A proline set within a helix, right beside a phenylalanine, is the most distinctive residue of this site on the DUF2249 domain-containing protein from Vibrio tapetis. The binder facing it is a 64-residue minibinder with three helices.

Target sequence: MDLQQVTSLDVSELEPPQPMQLITAALQKLAIGEVVSVKHRRIPFPLFDMLAGRFDYFCDEITSSHYQIYFWQLKDSKAKALAEHLSLNSRSKDQRDLEKLDLEKLALKKLGNHKSSSEHDK

Starting binder sequence: SAEAYKEVFMDYFGLDSDREYRRWLRLFRRWLRKNGLELDDLSIEEMKRHMRKFAKDLGKILLQ

Backbone model:
């Protein structure tokens, strides 16, 4: 079911400019209601500059070498909600499987493990 | 300094090796010259601005 709404790419082992090439190819086919989800080893700053004003996105830092980036069409509230759902599920799973729980705790924290409970919350 | 320019450039483009750095720098210098600019004349802030424009031009090719 989710395969029809989400395109998943792992570009973490590719050399520049291959990640940009694959991501832009997927974005060219992106329809309303759909999300492109990308695993990348770095923040792709050039890609974000290229896509400004053309697509919406956000980037989760899972570790210093694992970023998960979600793209959707501008003003697409449904795709945005899907991306947010995927992000929460993915981060919780990765953080349990990895040794790094700090990012999830900071994002979801209601008790301040760190002073950056900024987020929230409440 | 030249090392500060290199660090900014490699960080922006996500480059991990001197080989990648030299290849991308050559492409960027060529692009700058097509636009009437020389890298050695740019401040680091000017270089940052032109790196973004270079990325946008690459995107025009890829997003056609």
């Amino acid at each position: 079911m989710d395969l029809q709404q989400v395109t998943s790419l792992d570009v973490s082992e590719l050399e520049p400019p291959q990640p940009m090439q694959l991501i832009t190819a997927a974005l060219q086919k992106l329809a309303i209601g759909e999300v492109v989800s990308v695993k990348h080893r770095r923040i792709p700053f050039p890609l974000f500059d290229m896509l400004a004003g053309r697509f919406d996105y956000f980037c989760d830092e899972i570790t210093s070498s694992h970023y998960q980036i979600y793209f959707w069409q501008l003003k697409d509230s449904k795709a945005k909600a899907l991306a947010e759902h995927l992000s929460l599920n993915s981060r919780s799973k990765d953080q349990r499987d990895l040794e790094k729980l700090d990012l999830e705790k900071l994002a979801l924290k209601k008790l301040g493990n760190h002073k950056s409970s900024s987020e929230h919350d409440k | 300094s030249a090392e500060a320019y290199k660090e900014v450039f490699m960080d922006y483009f996500g480059l991990d090796s001197d080989r990648e750095y030299r290849r991308w720098l050559r492409l960027f210098r060529r692009w700058l010259r097509k636009n009437g600019l020389e890298l050695d004349d740019l401040s680091i802030e000017e270089m940052k601005r032109h790196m973004r424009k270079f990325a946008k031009d690459l995107g025009k090719i890829l997003l056609q």

The structures and outcomes described here are computed predictions, and none has been checked by experiment.

That proline is the target's Pro46, and at the start the binder's Tyr12, Phe13 and Ala55 all rest against it. Nearby, the target offers Phe45 and Asp49, a loop carrying Glu15, Pro16 and Pro17, another carrying Arg41 and Arg42, and a helix bearing Met20, Thr24 and Gln28. Every edit is made in the binder, and each design is compared with the parent sequence, meaning the best one up to that point.

## Design 1: position 20

There is reason to expect that p.Glu20Gln makes binding to the target stronger. The original glutamate, in the binder's second helix, puts its negative charge close to that of the target's Glu15. Glutamine is about the same size, but neutral and able to donate hydrogen bonds. It lies against Glu15 and hydrogen-bonds both to that residue and to the backbone of the target's Pro16.

The third helix loses a few contacts while its Leu62 gains one with the target's Met50, but turning a repulsion into an attraction seems the likeliest source of the gain. The edit joins the parent sequence.

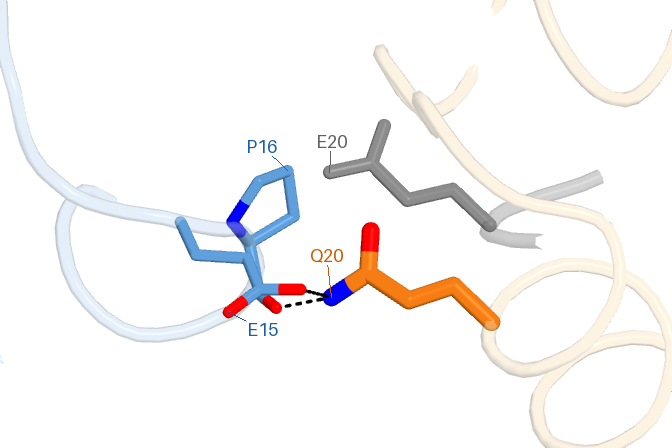
The p.Glu20Gln edit beside the target's Glu15 and Pro16, with the old side chain in gray, the new one in orange and target residues in blue. The close-ups each come from a single predicted structure, whose polar contacts are dashed; a bond that most other predictions lack is treated as absent in the text.

## Design 2: positions 20 and 64

The variant with p.Gln20Arg and p.Gln64His shows reduced predicted binding. It cannot be placed reliably on the target, so there are no new contacts to read. Arginine looks like a natural partner for the target's Glu15, but may be too long for the space that glutamine fills. The binder's terminal Gln64 only grazes the target's Gln28, though its edit could also contribute. Neither edit is kept.

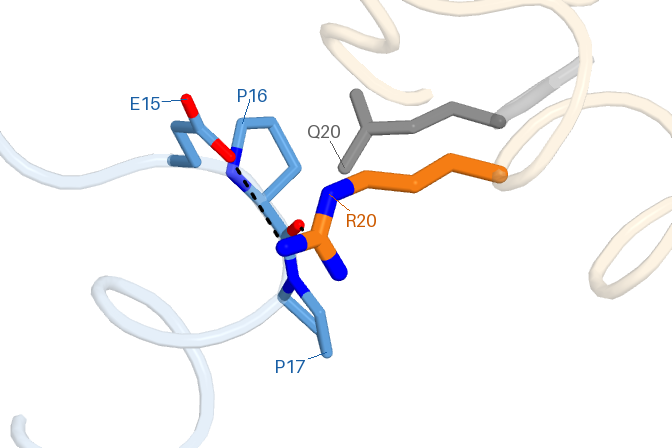
The p.Gln20Arg edit with the target's Glu15, Pro16 and Pro17.

## Design 3: position 62

According to the prediction, the p.Leu62Thr variant binds worse than the parent sequence. Near the end of the binder's third helix, leucine lies across the target's Met20, Thr24 and Met50. Threonine keeps the backbone hydrogen bond to the target's Gln28 but gives up all of that side-chain packing. It is probably too short and polar for this largely hydrophobic surface, and Leu62 stays.

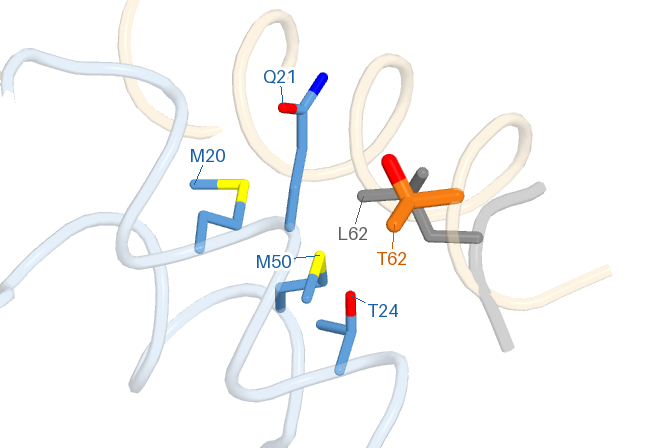
The p.Leu62Thr edit with the target's Met20, Gln21, Thr24 and Met50.

## Design 4: positions 13 and 52

When you put p.Phe13His and p.Arg52Lys into the binder, predicted affinity falls. Histidine in the first helix still meets the target's Pro46, and lysine in the third still meets the target's Asp49, so the contacts do not explain the loss. A smaller, more polar ring could be a poorer partner for proline, but this design cannot separate the two edits. Both are dropped.

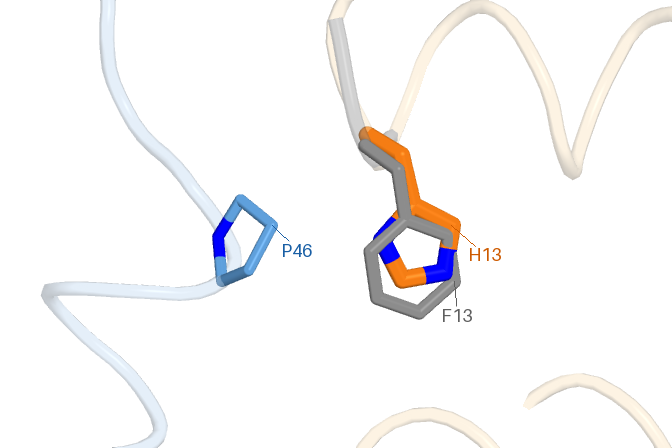
The p.Phe13His edit against the target's Pro46.

## Design 5: positions 14 and 59

For p.Gly14Ile with p.Gly59Leu versus the parent sequence, the predicted binding is far weaker. Both glycines hydrogen-bond to the target through their backbones: Gly14, in the loop after the first helix, to Arg42, and Gly59, in the third helix, to Arg54. With bulky side chains added, the model finds no dependable arrangement of the complex. One or both positions probably lack the room, and the glycines remain.

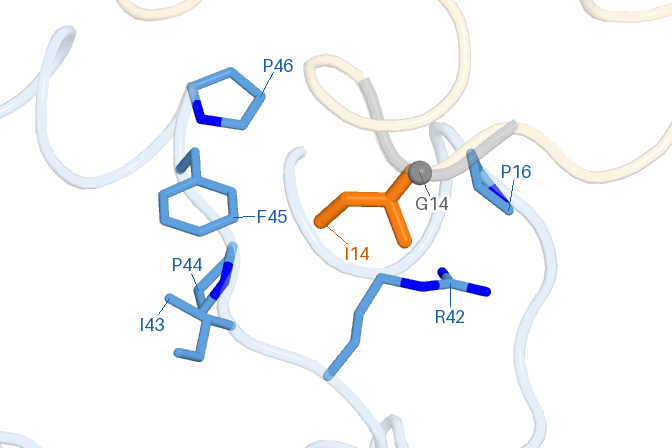
The p.Gly14Ile edit, with the variant laid onto the earlier design's pose, beside the target's Pro16, Arg42, Ile43, Pro44, Phe45 and Pro46.

## Design 6: positions 15 and 58

We can expect p.Leu15Ala together with p.Leu58Ala to weaken binding. The binder's Leu15 sits in the loop and rests on the target's Pro16, while Leu58, in the third helix, just brushes the target's Met50. Trimming both leaves the binder's placement uncertain. The missing hydrophobic bulk could matter at the interface or within the binder's own fold, and the pair is set aside.

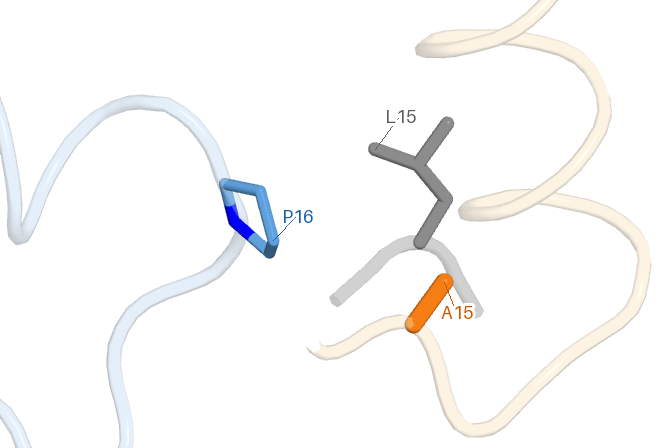
The p.Leu15Ala edit, from the paired variant, near the target's Pro16.

## Design 7: position 15

The p.Leu15Ala variant shows reduced binding in the model. Alanine holds no lasting contact with the target, where leucine reaches the target's Pro16. This edit is therefore costly by itself, presumably because a methyl group cannot span the gap to the proline ring. It does not tell us what Leu58 contributes. The parent sequence keeps Leu15.

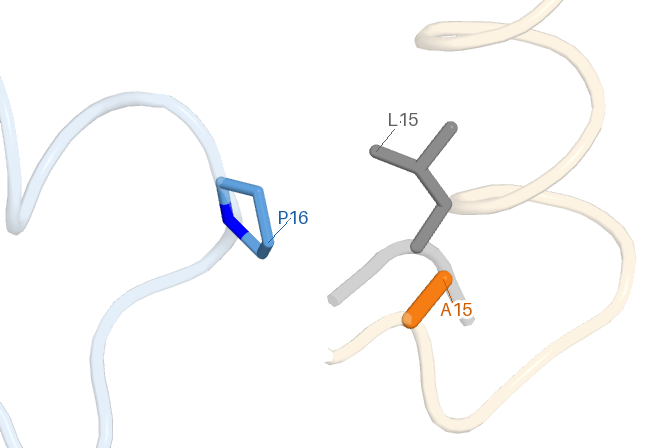
The p.Leu15Ala edit on its own, near the target's Pro16.

## Design 8: position 14

The prediction has the p.Gly14Asp variant binding worse than the parent sequence. Locally it looks attractive: in place of glycine's backbone hydrogen bond, aspartate forms salt bridges with the target's Arg41 and Arg42 and touches its Pro16. The binder's Asp11 also engages Arg42.

Elsewhere, however, the binder's Gln20 loses its hydrogen bond to the target's Glu15, and Leu62 lifts off the target's Met20 and Thr24. My reading is that a side chain here shifts the binder, and exposed salt bridges do not repay the cost. That would also fit the design containing isoleucine here. Gly14 stays.

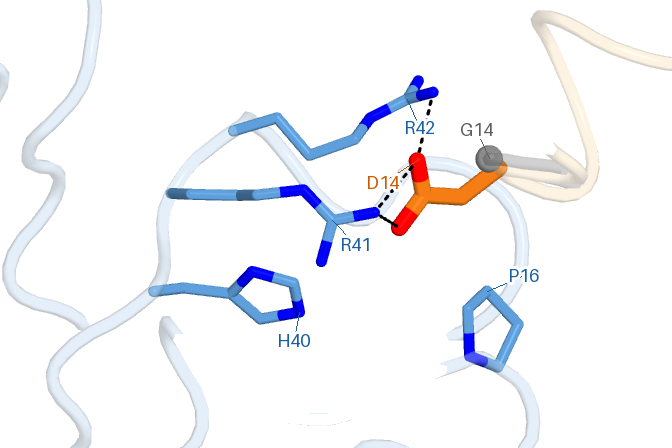
The p.Gly14Asp edit among the target's Pro16, His40, Arg41 and Arg42.

## Design 9: position 55

Put p.Ala55Leu into the binder and predicted affinity falls sharply. Alanine, in the third helix, sits directly against the target's Pro46. The leucine variant has no trustworthy docked position, so any explanation is an inference: its forked side chain may be the wrong shape for the space beside the proline. The edit is discarded.

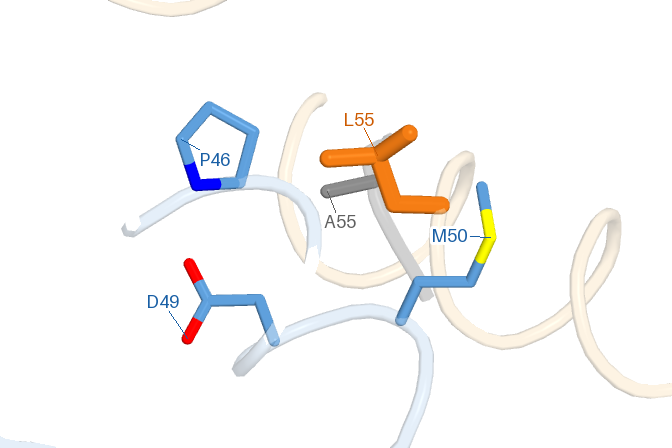
The p.Ala55Leu edit with the target's Pro46, Asp49 and Met50.

## Design 10: position 63

Set against the parent sequence, p.Leu63Tyr is predicted to bind more weakly. Leucine, at the tip of the third helix, nestles against the target's Thr24, Arg54 and Phe55. With tyrosine, the model cannot settle on how the two proteins meet. One possibility is that the hydroxyl has no room or no hydrogen-bond partner in this recess. The edit is not kept.

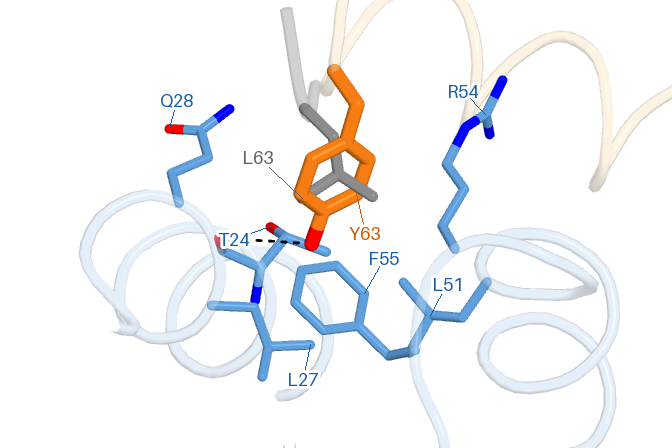
The p.Leu63Tyr edit with the target's Thr24, Leu27, Gln28, Leu51, Arg54 and Phe55.

## Design 11: position 12

There is reason to expect that p.Tyr12Arg makes binding much weaker. Tyrosine does two jobs from the first helix: its ring lies against the target's Phe45 and Pro46, and it hydrogen-bonds to the target's Asp49. The arginine variant yields no credible complex. Arginine could in principle pair with the aspartate, but it probably cannot replace the broad aromatic face. Tyr12 remains.

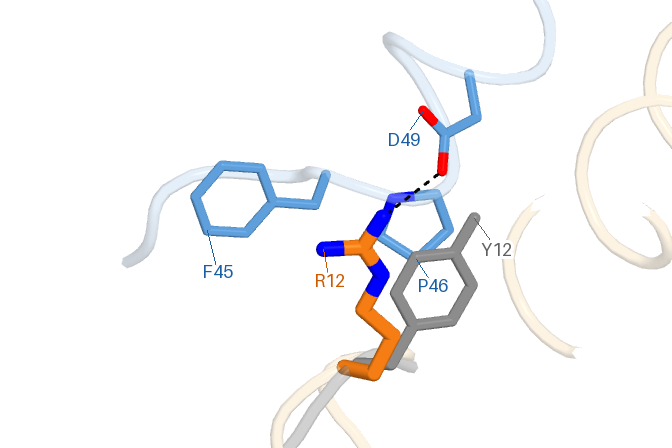
The p.Tyr12Arg edit with the target's Phe45, Pro46 and Asp49.

## Design 12: position 55

The p.Ala55Met variant shows improved predicted binding. Methionine keeps alanine's contact with the target's Pro46 and extends to the target's Met20, although the binder's Leu62 loses touch with Met20 and Thr24.

Leucine is similar in volume yet fared badly here, so shape seems to matter more than size. A flexible, unbranched chain can plausibly thread past the proline to the hydrophobic surface beyond. Met55 enters the parent sequence.

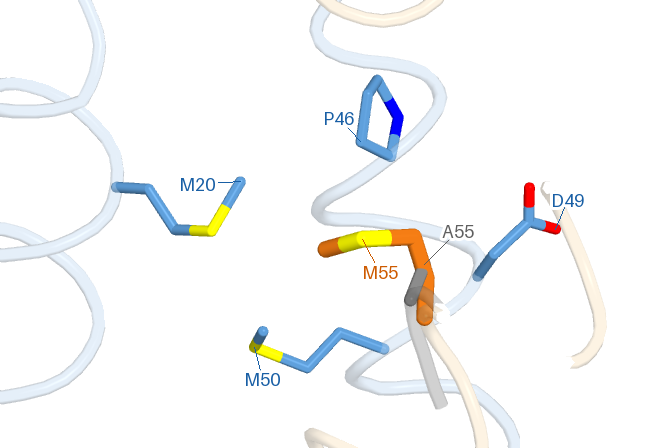
The p.Ala55Met edit with the target's Met20, Pro46, Asp49 and Met50.

## Design 13: positions 60 and 63

According to the prediction, the variant with p.Lys60Arg and p.Leu63Phe binds far better than the parent sequence. Position 60, in the third helix, only skims the target's Arg54 with either side chain. At position 63, leucine in this parent meets the target's Thr24, Gln28, Met50 and Arg54. Phenylalanine gives up Met50, keeps the others and adds Leu27, Leu51 and Phe55. The binder's Leu62 also settles against the target's Thr24 and Gln28.

The contacts point to the ring filling a hydrophobic pocket, though the edits come together and neither can be given sole credit. Tyrosine's poorer showing, in an earlier parent, would fit a pocket that takes a ring but not its hydroxyl. Both edits are carried forward.

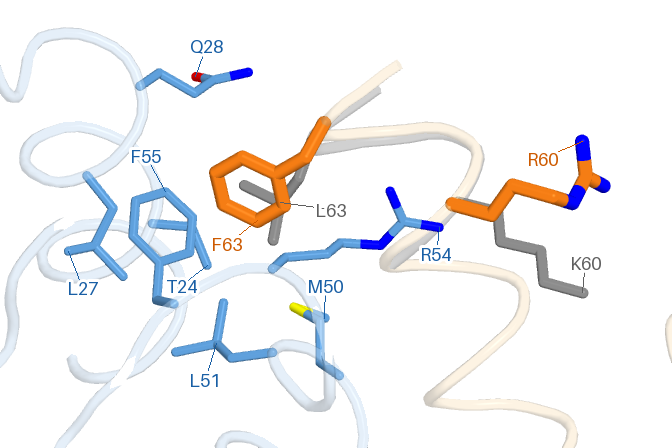
The p.Leu63Phe and p.Lys60Arg edits with the target's Thr24, Leu27, Gln28, Met50, Leu51, Arg54 and Phe55.

## Design 14: positions 15 and 55

When p.Leu15Ile and p.Met55Ile go into the binder, computed affinity drops steeply. In this parent, position 15 makes only glancing contact with the target's Pro16, and isoleucine does the same. At position 55, isoleucine keeps the target's Pro46 and Met50 and picks up Asp49, but no longer reaches Met20. The binder's Leu62 trades the target's Gln28 for Met50.

This agrees with a preference for an unbranched chain at position 55, though the loop edit may share the blame. Neither is kept.

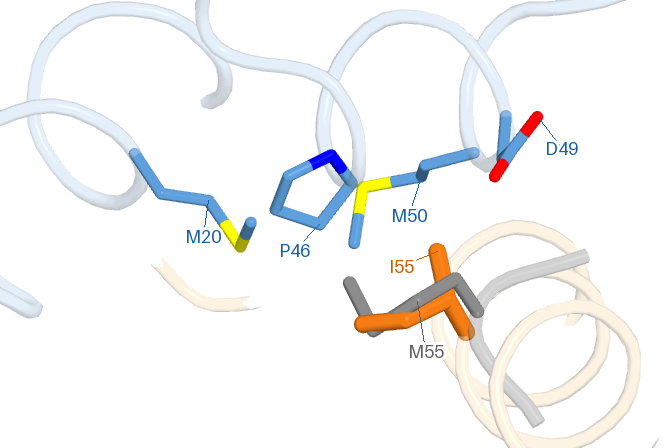
The p.Met55Ile edit with the target's Met20, Pro46, Asp49 and Met50.

## Design 15: position 63

For p.Phe63Met versus the parent sequence, the modelled binding is weaker. Methionine still touches the target's Thr24, Gln28, Leu51 and Phe55, but loses Leu27 and Arg54. Next door, the binder's Leu62 slips from the target's Thr24 and Gln28 toward Met50. Since Arg60 is unchanged, this comparison shows that phenylalanine matters in its own right, probably because a flat, rigid ring fills the pocket more completely. Phe63 stays.

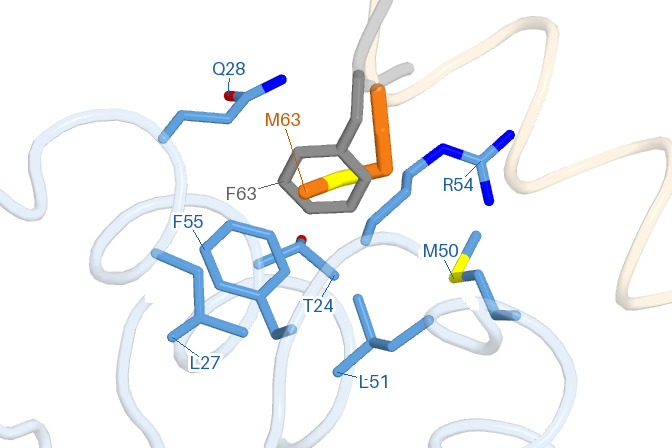
The p.Phe63Met edit with the target's Thr24, Leu27, Gln28, Met50, Leu51, Arg54 and Phe55.

## Design 16: position 7

We can expect p.Glu7Arg to make binding neither stronger nor weaker. Neither side chain makes a persistent contact with the target from this part of the first helix, which is probably why even a charge reversal passes unnoticed. The parent sequence is unchanged.

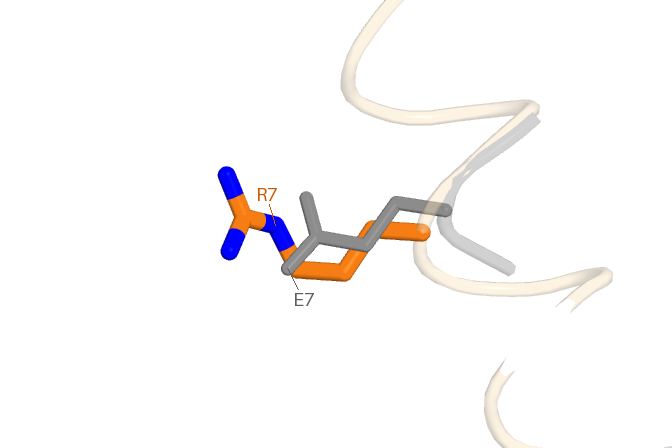
The p.Glu7Arg edit, with no target residue close enough to be drawn.

## Design 17: positions 23 and 51

The variant carrying p.Arg23Glu and p.Met51His shows greatly reduced predicted binding. The binder's Arg23, in the second helix, loses a faint contact with the target's Pro17, while position 51, in the third, has no regular target contact before or after.

The larger changes lie elsewhere. The binder's Gly14 loses its hydrogen bond to the target's Arg42, Arg52 its salt bridge to Asp49, and Leu62 its packing against Gln28, although Met55 now touches Asp49. Histidine might disturb the binder's internal packing, or glutamate might be unwelcome near the target's Glu15. The two cannot be disentangled, and both are dropped.

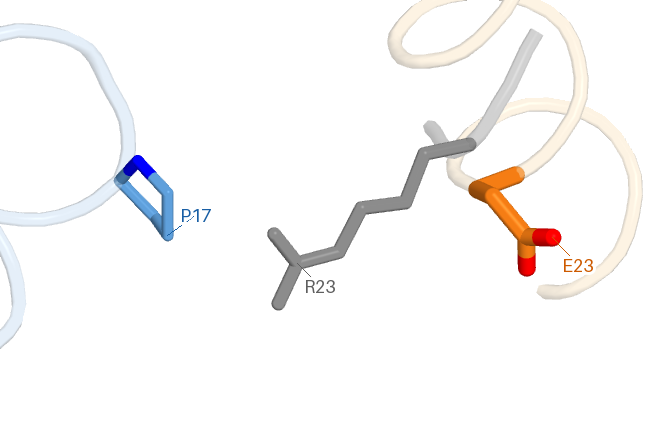
The p.Arg23Glu edit near the target's Pro17.

## Design 18: position 52

According to the prediction, the p.Arg52Lys variant binds about as well as the parent sequence. Lysine, like arginine, lies against the target's Asp49 and forms a salt bridge with it, so either positive side chain appears to serve. This suggests that p.Phe13His caused the loss in design 4, although the parent sequence was different then. Arg52 is retained.

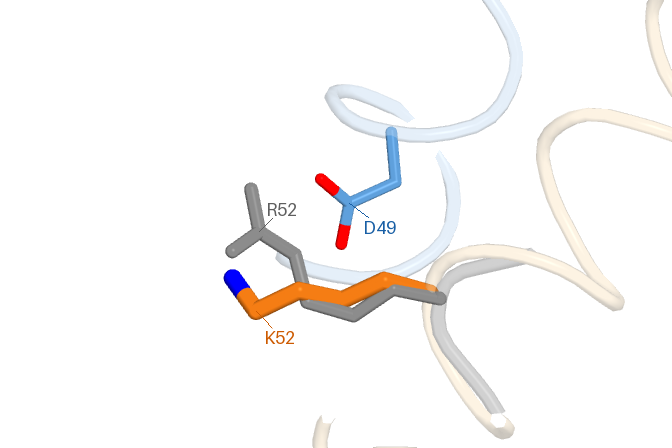
The p.Arg52Lys edit beside the target's Asp49.

## Design 19: position 17

When you put p.Ser17Asn into the binder, predicted affinity holds about level. Serine, in the binder's loop, has no stable contact with the target. Asparagine just reaches the target's Glu15, and the binder's Arg19 gains a salt bridge to that same residue. These contacts are probably too exposed to add much, and the edit is not adopted.

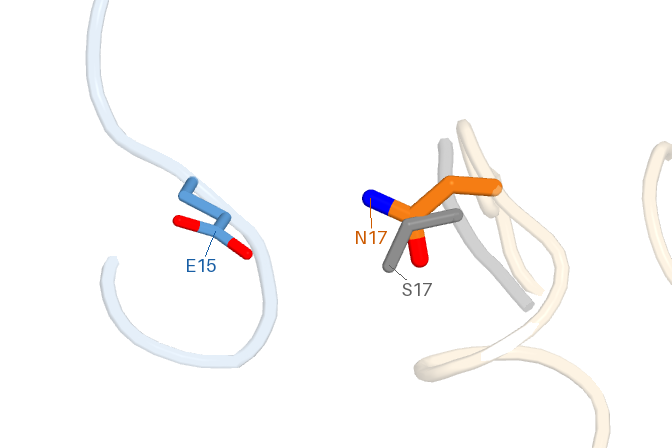
The p.Ser17Asn edit near the target's Glu15.

## What the target favors

The best binder overall is design 13, which carries p.Glu20Gln, p.Ala55Met, p.Lys60Arg and p.Leu63Phe. It is predicted to bind far better than the starting sequence, and its interface is modelled with confidence.

Final binder sequence: SAEAYKEVFMDYFGLDSDRQYRRWLRLFRRWLRKNGLELDDLSIEEMKRHMRKFMKDLGRILFQ

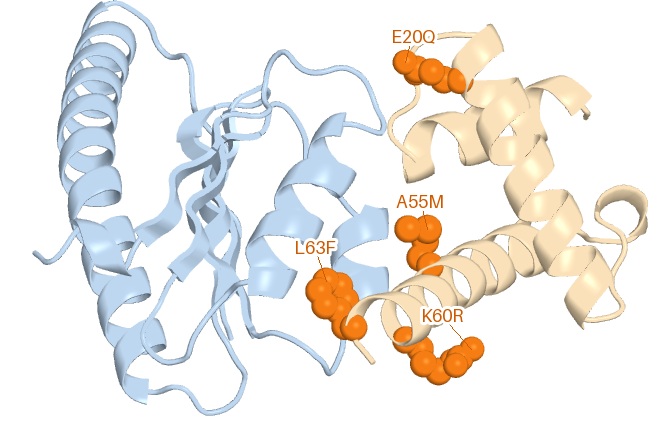
The whole final complex, with the target in pale blue, the binder in pale orange and the side chains that differ from the start as orange spheres.

The predictions favor close-fitting hydrophobic side chains in two places. Around the target's Pro46, they favor the binder's aromatic Tyr12 and Phe13, with the tyrosine also hydrogen-bonding to the target's Asp49, and an unbranched Met55 reaching the target's Met20 and Met50. At the end of the third helix, they favor Phe63 in the pocket lined by the target's Leu27, Leu51 and Phe55, with Leu62 beside it on the target's Thr24 and Gln28.

Around these, the predictions favor a neutral hydrogen-bond donor, Gln20, facing the target's Glu15, and either arginine or lysine at binder position 52 facing the target's Asp49. In the binder's loop they favor glycine at 14 and leucine at 15, next to an Asp16 that pairs with the target's Arg41 and Arg42. Binder positions 7 and 17 tolerate the edits tried.

The predictions disfavor a negative charge at binder position 20, arginine at 12, branched side chains at 55, tyrosine or methionine at 63, and shortening Leu15 or Leu62. Gly59, Leu58, Arg23 and Met51 are safest left alone, though each was changed only as part of a pair. Extra salt bridges bring no predicted gain in the designs that add them, whereas the designs predicted to improve either relieve a charge repulsion or fit the target's hydrophobic surface more fully.